Designing a nanobody against a Bacillota nucleotidyltransferase

How does a binder hold a surface where charged and greasy side chains lie side by side? This site, on a nucleotidyltransferase from Bacillota, posed that problem. A helix and a strand near the end of the chain presented lysines, arginines and glutamates among hydrophobic residues. Covering such a surface means displacing water, which is favorable over hydrocarbon but costly around a charge left without a partner.

The target sequence, possibly one domain of a larger protein, was: MNFGLPEHILQAILKELKKRENITRAVIFGSRAANNYQYNSDIDLAVYCEGKLPSGLWVDLDEAAGIYKVDLVDMDSHLDEKLRRRIEEQGVEIYRRR

The starting nanobody was: QVQLVESGGGLVQPGGSLRLSCAASGFTFIRLAMAWFRQAPGKEREGVSWLDTIDDETTYVDSVKDRFTISRHNANNTVYLQMNMLKPEDTAIYYCAADTAYPTSRGSDNFDYWGQGTQVTVSS

A model of the two together, with the target as the first chain:
């Protein structure tokens, strides 16, 4: 399962996530999770954290994703409830901390 | 629904080679580590090789270093174990296993998904 992404892009994203010990879970949602993406579709990424979202995460993910745009959602922030439900129902887990 | 299926086992003479394959299907989540374990008759199951899929780092038990190579293809559905310079001591059932949480470890207790195994026999 690669969400229409080159393996090295997915690996680069995962490397950034594992550097932050307070990230407990991450899911890809949106068109890439639904297998309904275009070549240039954004990577919709939701993260779950203990405490606050790690500083610099957005920038590091943007760099890791190369030509792909990452739309980052902090699941522990104020979210529209419809968006939260959609992410939780449609998201495909790519990372979980033990 | 989730399956790991090993293949490529068989009978081989000492010094020979085999390539085991592990085909994965039905996973709706990413496997963060893949591993090969083996169990010889009358012995406990032991780890053989481990692959961290985030950085492709590989680890081997000392008895197989420089003879065995774990690898995977970019398709993410198949993991291999290339076994060279096989010895009678390598005779065992070989199992593929997957771990889905980080950090990964070598212990079998961390692997929740297992194949049914493939027999490797090295006759002296």
């Amino acid at each position: 399962m690669n969400f229409g992404l080159p393996e090295h892009i997915l690996q680069a994203i995962l490397k950034e996530l594992k550097k932050r010990e307070n990230i407990t879970r991450a899911v890809i949602f949106g068109s890439r999770a639904a297998n309904n993406y275009q070549y240039n579709s954004d990577i919709d990424l939701a993260v779950y954290c203990e405490g606050k979202l790690p500083s610099g995460l957005w920038v590091d993910l943007d760099e890791a994703a190369g030509i792909y745009k990452v739309d980052l959602v902090d699941m522990d922030s104020h979210l529209d409830e419809k968006l939260r439900r959609r992410i939780e129902e449609q998201g495909v887990e790519i990372y979980r901390r033990r | 629904q989730v399956q790991l299926v090993e293949s490529g086992g068989g009978l081989v003479q000492p010094g020979g080679s085999l390539r085991l394959s592990c085909a994965a299907s039905g996973f709706t989540f990413i496997r963060l580590a893949m591993a090969w374990f083996r169990q010889a008759p009358g012995k406990e199951r032991e780890g053989v090789s481990w692959l961290d899929t985030i950085d492709d780092e590989t680890t081997y038990v000392d008895s197989v270093k420089d003879r065995f190579t774990i690898s995977r293809h970019n398709a993410n559905n198949t993991v291999y174990l290339q076994m060279n310079m096989l010895k009678p001591e390598d005779t065992a059932i070989y199992y593929c296993a997957a771990d889905t949480a980080y950090p990964t470890s070598r212990g079998s207790d961390n692997f929740d998904y297992w194949g049914q195994g493939t027999q490797v026999t090295v006759s002296s």

Every structure and outcome described here was predicted by computation, and none was measured in an experiment. Residues are numbered sequentially along each chain, without an antibody numbering scheme. In each round a script made one change to the running best, initially the starting nanobody.

Round one was Asp99→Leu, in the binder's CDR3, where the aspartate formed a salt bridge with target Arg98. The variant underperformed the starting design in silico by a wide margin, and it could not be placed reliably on the target. Leucine is close to aspartate in size but uncharged, so it probably left the arginine without its counter-charge.

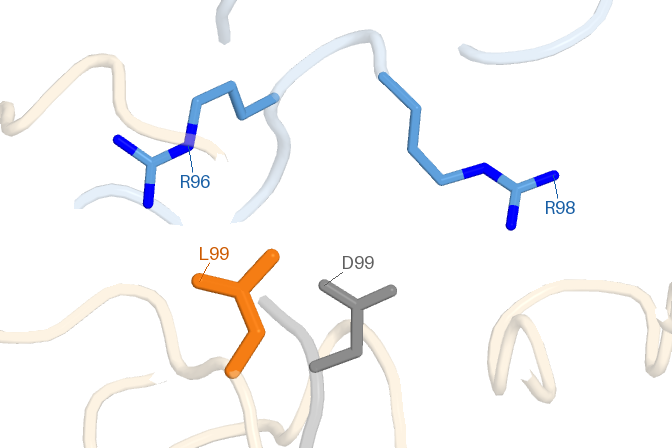
Asp99→Leu, with the old side chain in gray, the new one in orange, and target Arg96 and Arg98 in blue. Each close-up shows one of several predicted models, with close polar atoms joined by dashes; the text follows the consensus of the predictions, so the two can differ.

Round two, Thr53→Gln, changed a CDR2 residue with a backbone hydrogen bond to target Gln11. It performed about level with the running best and was not kept. The glutamine found no lasting partner and the binder shifted, giving up contacts with target Glu7, Leu10 and Gln11 while adding others with Lys18, Tyr95 and Arg98. Those losses and gains may have cancelled.

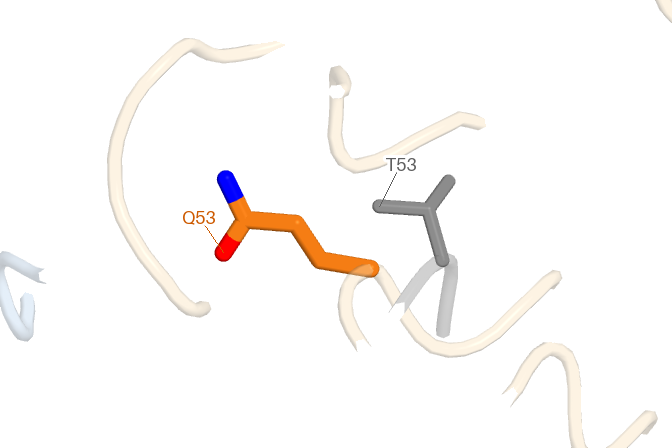
Thr53→Gln, with the old binder laid onto the new pose and no target residue near enough to draw.

Next door, binder Ile54 rested against Leu14, Lys15 and Lys18 of the target helix, and round three tried Ile54→Val. This underperformed in silico. Valine reached the same residues, but with one carbon fewer it probably covered the leucine and the hydrocarbon stems of the lysines less fully.

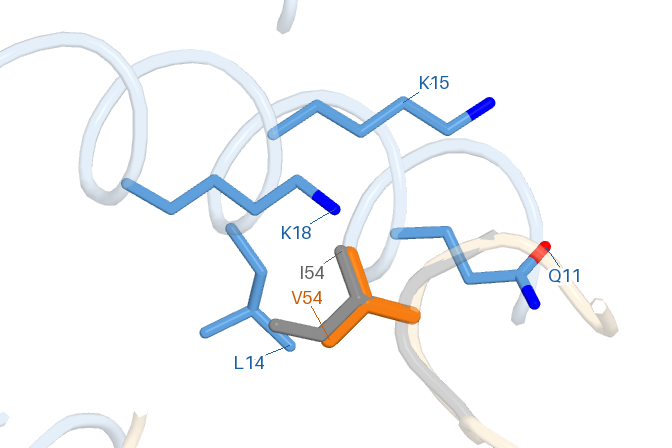
Ile54→Val beside target Gln11, Leu14, Lys15 and Lys18.

Round four was Tyr102→Ile in CDR3. The tyrosine lay against target Lys18 and Tyr95, and its backbone was hydrogen-bonded to the backbone of Arg96 and Arg98. In silico, the variant greatly underperformed. Isoleucine kept those contacts, but the binder shifted. It gained salt bridges to target Lys18, while binder Ile30, Asp56 and Arg72 let go of target Ile94, Gln11 and Glu7, respectively. The tyrosine side chain may therefore have helped set how the whole nanobody sat.

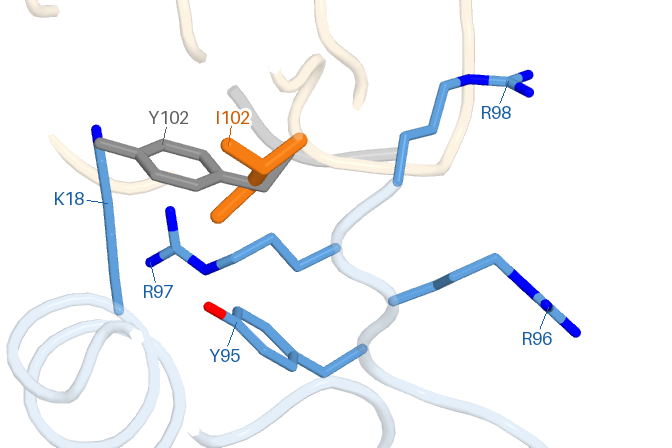
Tyr102→Ile with target Lys18, Tyr95, Arg96, Arg97 and Arg98.

Binder Ala101 nestled against target Arg96 and Arg98, with a backbone hydrogen bond to the latter. Round five made it Ala101→Val, which underperformed heavily in silico. No dependable complex emerged, perhaps because a branched side chain did not fit where the loop ran so close to the target.

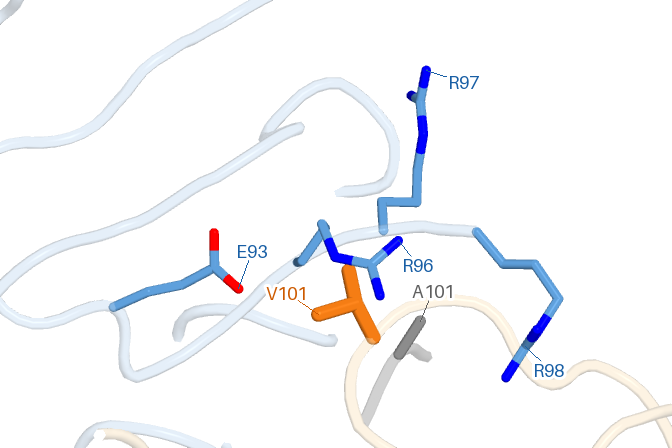
Ala101→Val laid onto the earlier pose, with target Glu93, Arg96, Arg97 and Arg98.

In round six, Asp55→Trp replaced the CDR2 residue that formed a salt bridge with target Lys18. The result was a large underperformance in silico. The nanobody was modelled in a different place, with the tryptophan against target Phe29, Gly30 and Arg86 and a backbone hydrogen bond to Asn36. Exchanging a charge pair for a bulky ring probably undermined the original arrangement.

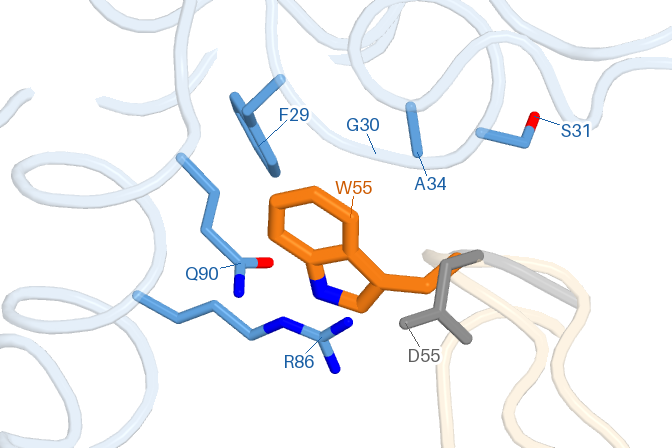
Asp55→Trp, with the old binder laid onto the new pose, near target Phe29, Gly30 and Arg86.

Round seven, Thr53→Ser, returned to the binder residue with the backbone hydrogen bond to target Gln11. It underperformed severely in silico and left the binding position uncertain. Serine lacks only a methyl group of threonine, yet the quite different glutamine had been tolerated. The contacts did not explain this.

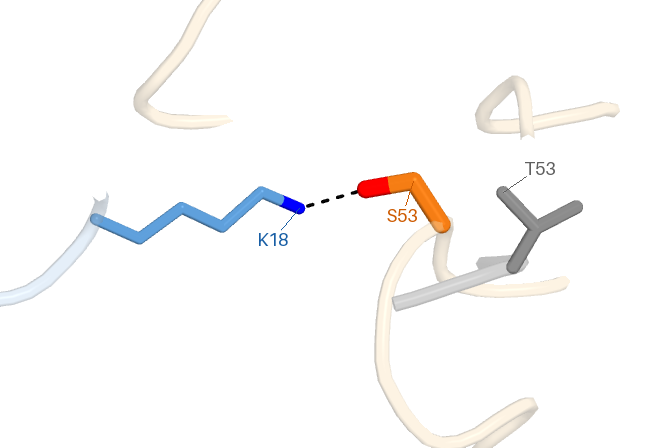
Thr53→Ser with target Lys18.

Round eight brought Ile54→Trp to the binder's contact with target Leu14, Lys15 and Lys18. The running best far outperformed it in silico, and the variant had no well-defined placement. Tryptophan is hydrophobic too, but its rigid double ring was probably too large for this patch of helix.

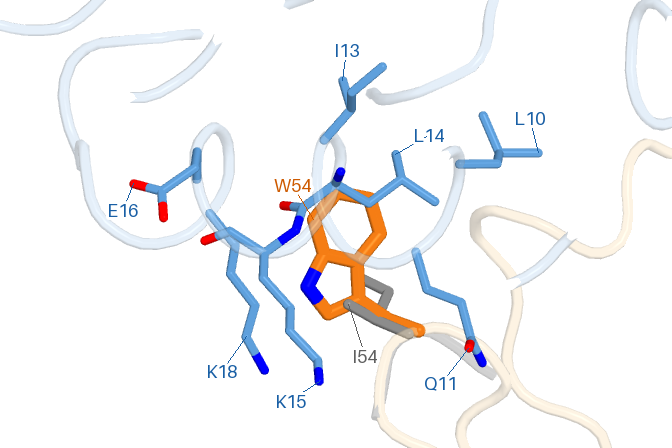
Ile54→Trp laid onto the earlier pose, with target residues including Gln11, Leu14, Lys15 and Lys18.

Ile54→Tyr, in round nine, altered the same contact with the target helix. It too underperformed by a wide margin in silico, without a trustworthy complex. Taken with valine and tryptophan, it suggested that the patch suited the particular size and aliphatic shape of isoleucine.

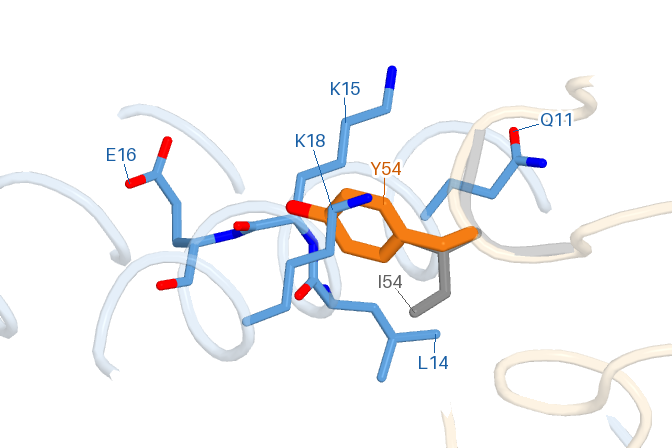
Ile54→Tyr laid onto the earlier pose, with target Gln11, Leu14, Lys15, Glu16 and Lys18.

Round ten was Ala33→Gly, at a CDR1 position with no persistent target contact. This variant outperformed the starting design in silico and became the running best. Glycine made no lasting contact either, but its neighbor, binder Leu32, now leaned on target Tyr95. Removing the methyl group may have given the loop the room or backbone freedom to bring that leucine in. Gly33 was carried forward.

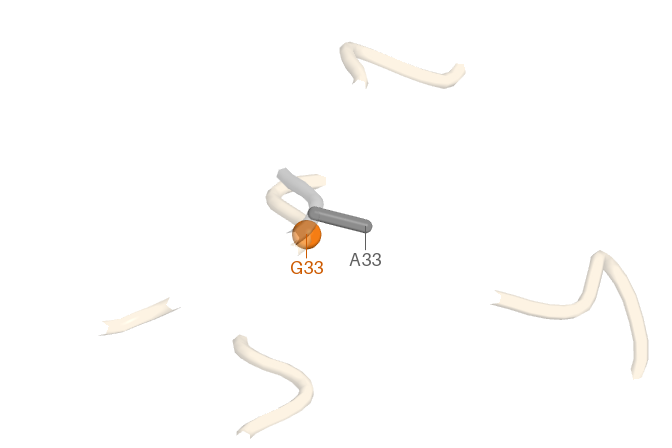
Ala33→Gly, with no target residue near enough to draw.

Round eleven, Asp99→Ser, revisited the binder's salt bridge to target Arg98. It underperformed the new running best in silico. Serine hydrogen-bonded to the arginine, which also gained a salt bridge from binder Asp112 and a backbone hydrogen bond with Asn110, while losing the one with Pro103. With the leucine result, this suggested that a neutral polar group only partly replaced the negative charge.

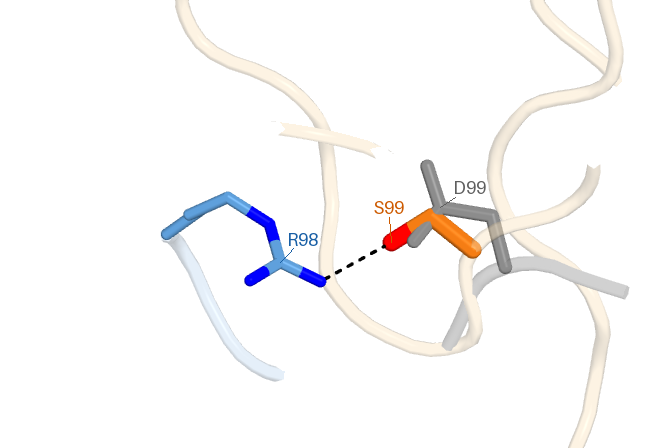
Asp99→Ser with target Arg98.

Binder Pro103 made a backbone hydrogen bond to that same arginine, and round twelve tried Pro103→Leu. In silico it underperformed badly, and no convincing placement was found. Proline restricts the backbone, so its ring may have held CDR3 in a shape that fitted around target Arg98.

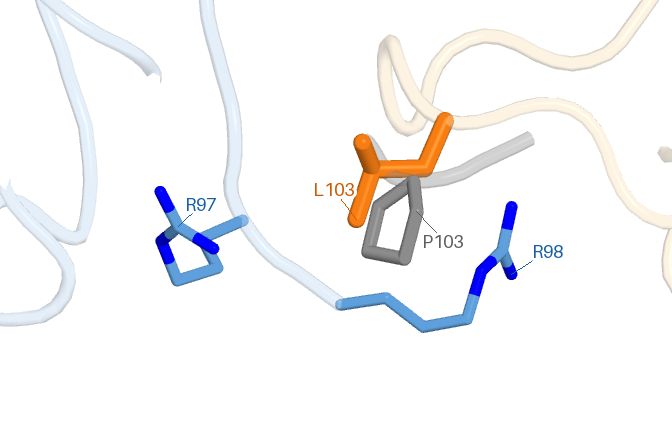
Pro103→Leu laid onto the earlier pose, with target Arg97 and Arg98.

Round thirteen was Thr100→Asn, at a CDR3 residue that only grazed target Arg96 in the running best. The variant greatly underperformed in silico. Asparagine grazed the same arginine, while binder Ile30 lost its contact with target Leu10. The local contacts explained little, though the branched threonine may have supported the loop's shape.

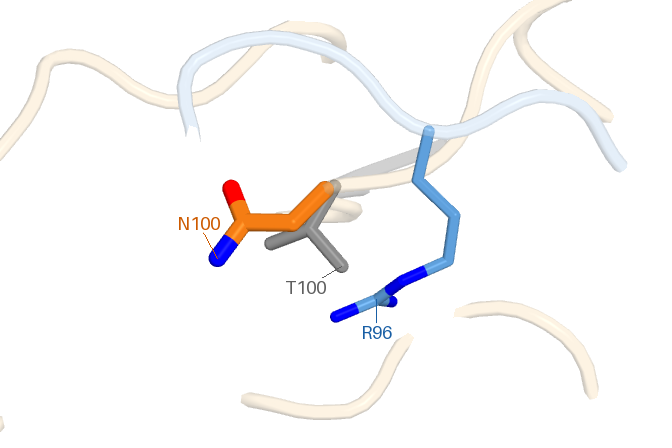
Thr100→Asn with target Arg96.

In round fourteen, Leu32→Pro changed the CDR1 residue that leaned on target Tyr95. The running best outperformed it by far in silico. Proline had no stable contact, and binder Ile30, Thr53 and Arg72 lost their holds on target Ile94, Gln11 and Glu7, respectively. Binder Arg31 picked up Glu7 and Ile54 reached Tyr95, apparently without making up the difference. Proline probably both removed useful hydrophobic surface and distorted the loop.

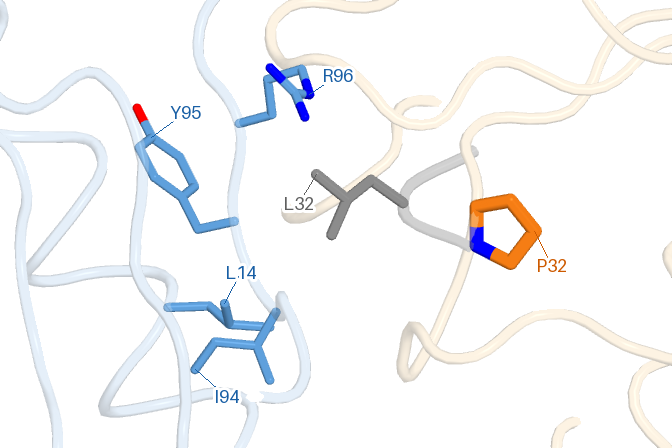
Leu32→Pro with target Leu14, Ile94, Tyr95 and Arg96.

Round fifteen tried Ile54→Gln. The binder's isoleucine still lay on target Leu14, Lys15 and Lys18, here with a backbone hydrogen bond to Gln11. The change underperformed heavily in silico and gave no reliable complex. A flexible, polar amide was presumably a poor cover for that hydrocarbon patch, in line with the apparent preference for isoleucine.

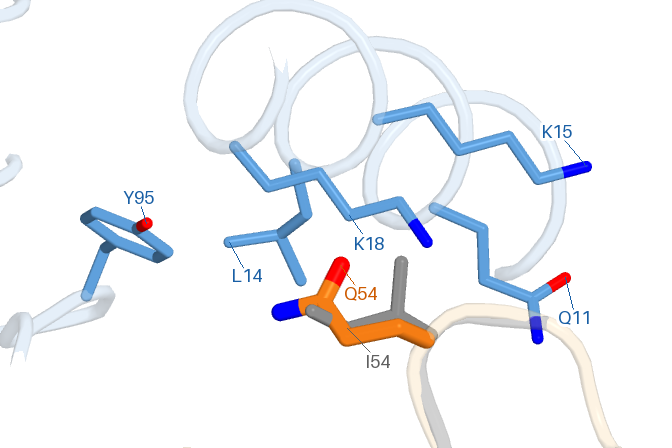
Ile54→Gln laid onto the earlier pose, with target Gln11, Leu14, Lys15, Lys18 and Tyr95.

Ala101→Arg, in round sixteen, replaced the small CDR3 residue that touched target Arg98 and made a backbone hydrogen bond to it. There was a large underperformance in silico. The new arginine merely brushed target Glu93 and kept neither contact, although binder Ile54 gained one with target Tyr95. As with valine, size was a likely cause, perhaps compounded by positive charge near the target's arginines.

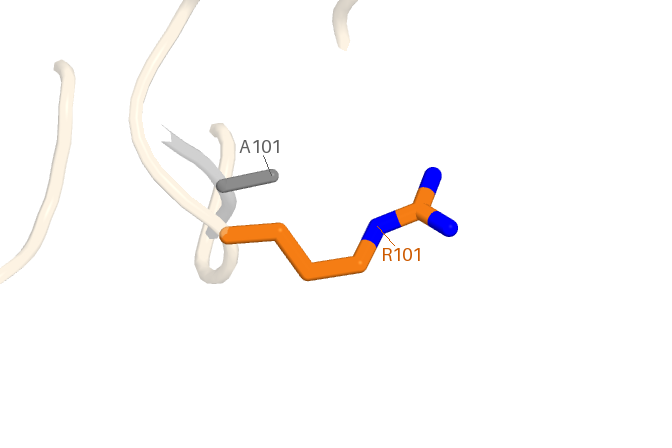
Ala101→Arg, with the old binder laid onto the new pose and no target residue near enough to draw.

Round seventeen was Phe29→Lys in CDR1, where the phenylalanine made only glancing contact with target Val92 and Glu93. It outperformed the running best in silico, and Lys29 was carried forward alongside Gly33. The lysine lay against target Glu93, though it also came near the like charge of Arg96. A flexible, charged side chain may have suited this polar edge better than a poorly buried ring, but no salt bridge was seen.

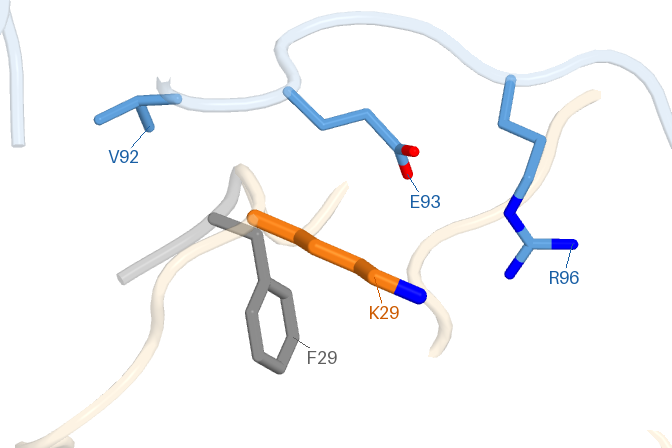
Phe29→Lys with target Val92, Glu93 and Arg96.

Round eighteen applied Thr100→Asn to this new background, in which the binder's threonine lightly touched target Glu93 and Arg96. Once more it underperformed severely in silico, this time without a settled placement. The repeat supported the idea that threonine mattered for the loop's own structure.

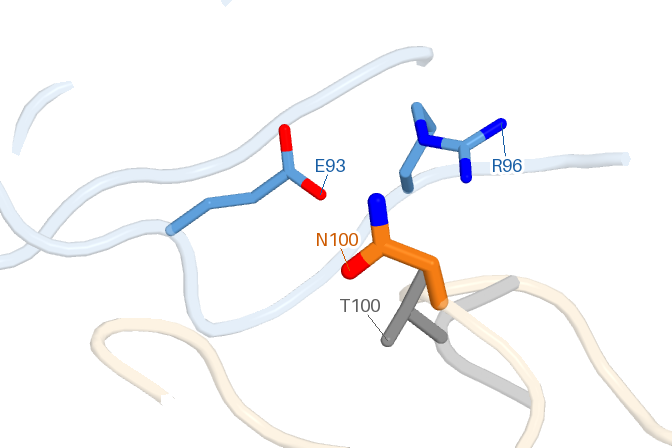
Thr100→Asn laid onto the earlier pose, with target Glu93 and Arg96.

Round nineteen was Tyr102→Phe. The binder's tyrosine now hydrogen-bonded to target Lys18, besides lying against Lys18 and Tyr95 and pairing with the backbone of Arg96 and Arg98. The variant underperformed by a wide margin in silico. Phenylalanine kept only the Tyr95 contact, and binder Asn110 lost its hydrogen bond to target Arg98. Since neither isoleucine nor phenylalanine sufficed, the hydroxyl, held out on its ring, probably helped anchor the loop.

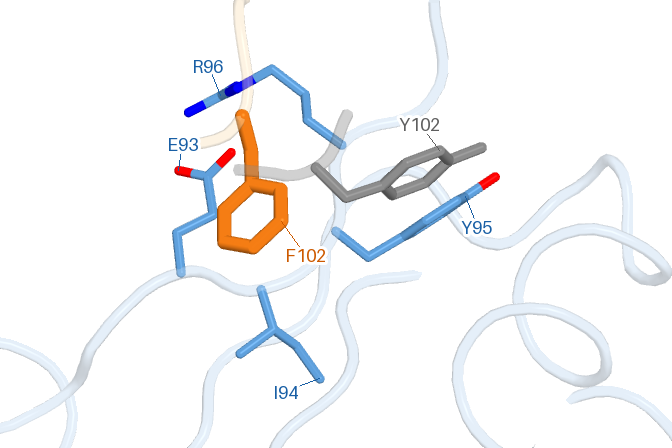
Tyr102→Phe, with the old binder laid onto the new pose, beside target Glu93, Ile94, Tyr95 and Arg96.

The best design overall was Phe29→Lys/Ala33→Gly, which far outperformed the starting nanobody in silico and had a confidently predicted interface.

Its sequence was: QVQLVESGGGLVQPGGSLRLSCAASGFTKIRLGMAWFRQAPGKEREGVSWLDTIDDETTYVDSVKDRFTISRHNANNTVYLQMNMLKPEDTAIYYCAADTAYPTSRGSDNFDYWGQGTQVTVSS

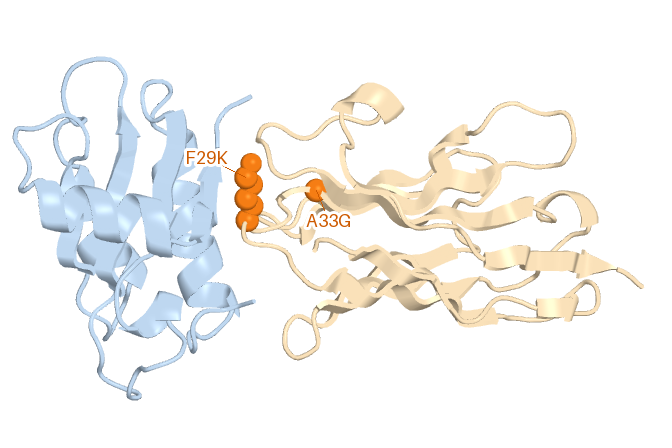
The whole final complex, with the target in pale blue, the binder in pale orange, and the Phe29→Lys/Ala33→Gly changes as orange spheres.

So what did this target want from a binder? Along its helix, the predictions favored a medium-sized aliphatic side chain surrounded by polar partners. Binder Ile54 covered target Leu14 and the neighboring lysines, Asp55 paired with target Lys18, and Thr53 and Asp56 hydrogen-bonded to target Gln11. Framework Arg72 and Asn74 met target Glu7, though neither was varied.

Along the strand and the tail beyond it, the predictions favored a closely fitted CDR3: a negative charge at 99 for target Arg98, threonine at 100, a small alanine at 101, tyrosine at 102 to span helix and strand, and proline at 103. In CDR1 they favored lysine at 29, leucine at 32 against target Tyr95, and glycine at 33. Binder Thr28 and Ile30, also unvaried, paired with the backbone of target Glu93, and Ile30 covered target Phe3, Leu10 and Ile94.

The predictions argued against removing the acids at binder positions 55 and 99, adding bulk at 101, shortening Thr53 to serine, putting proline at 32, or replacing Ile54 or Tyr102 even with close relatives. The gains in predicted binding came from CDR1 positions that had made little or no contact, with the established contact residues left in place.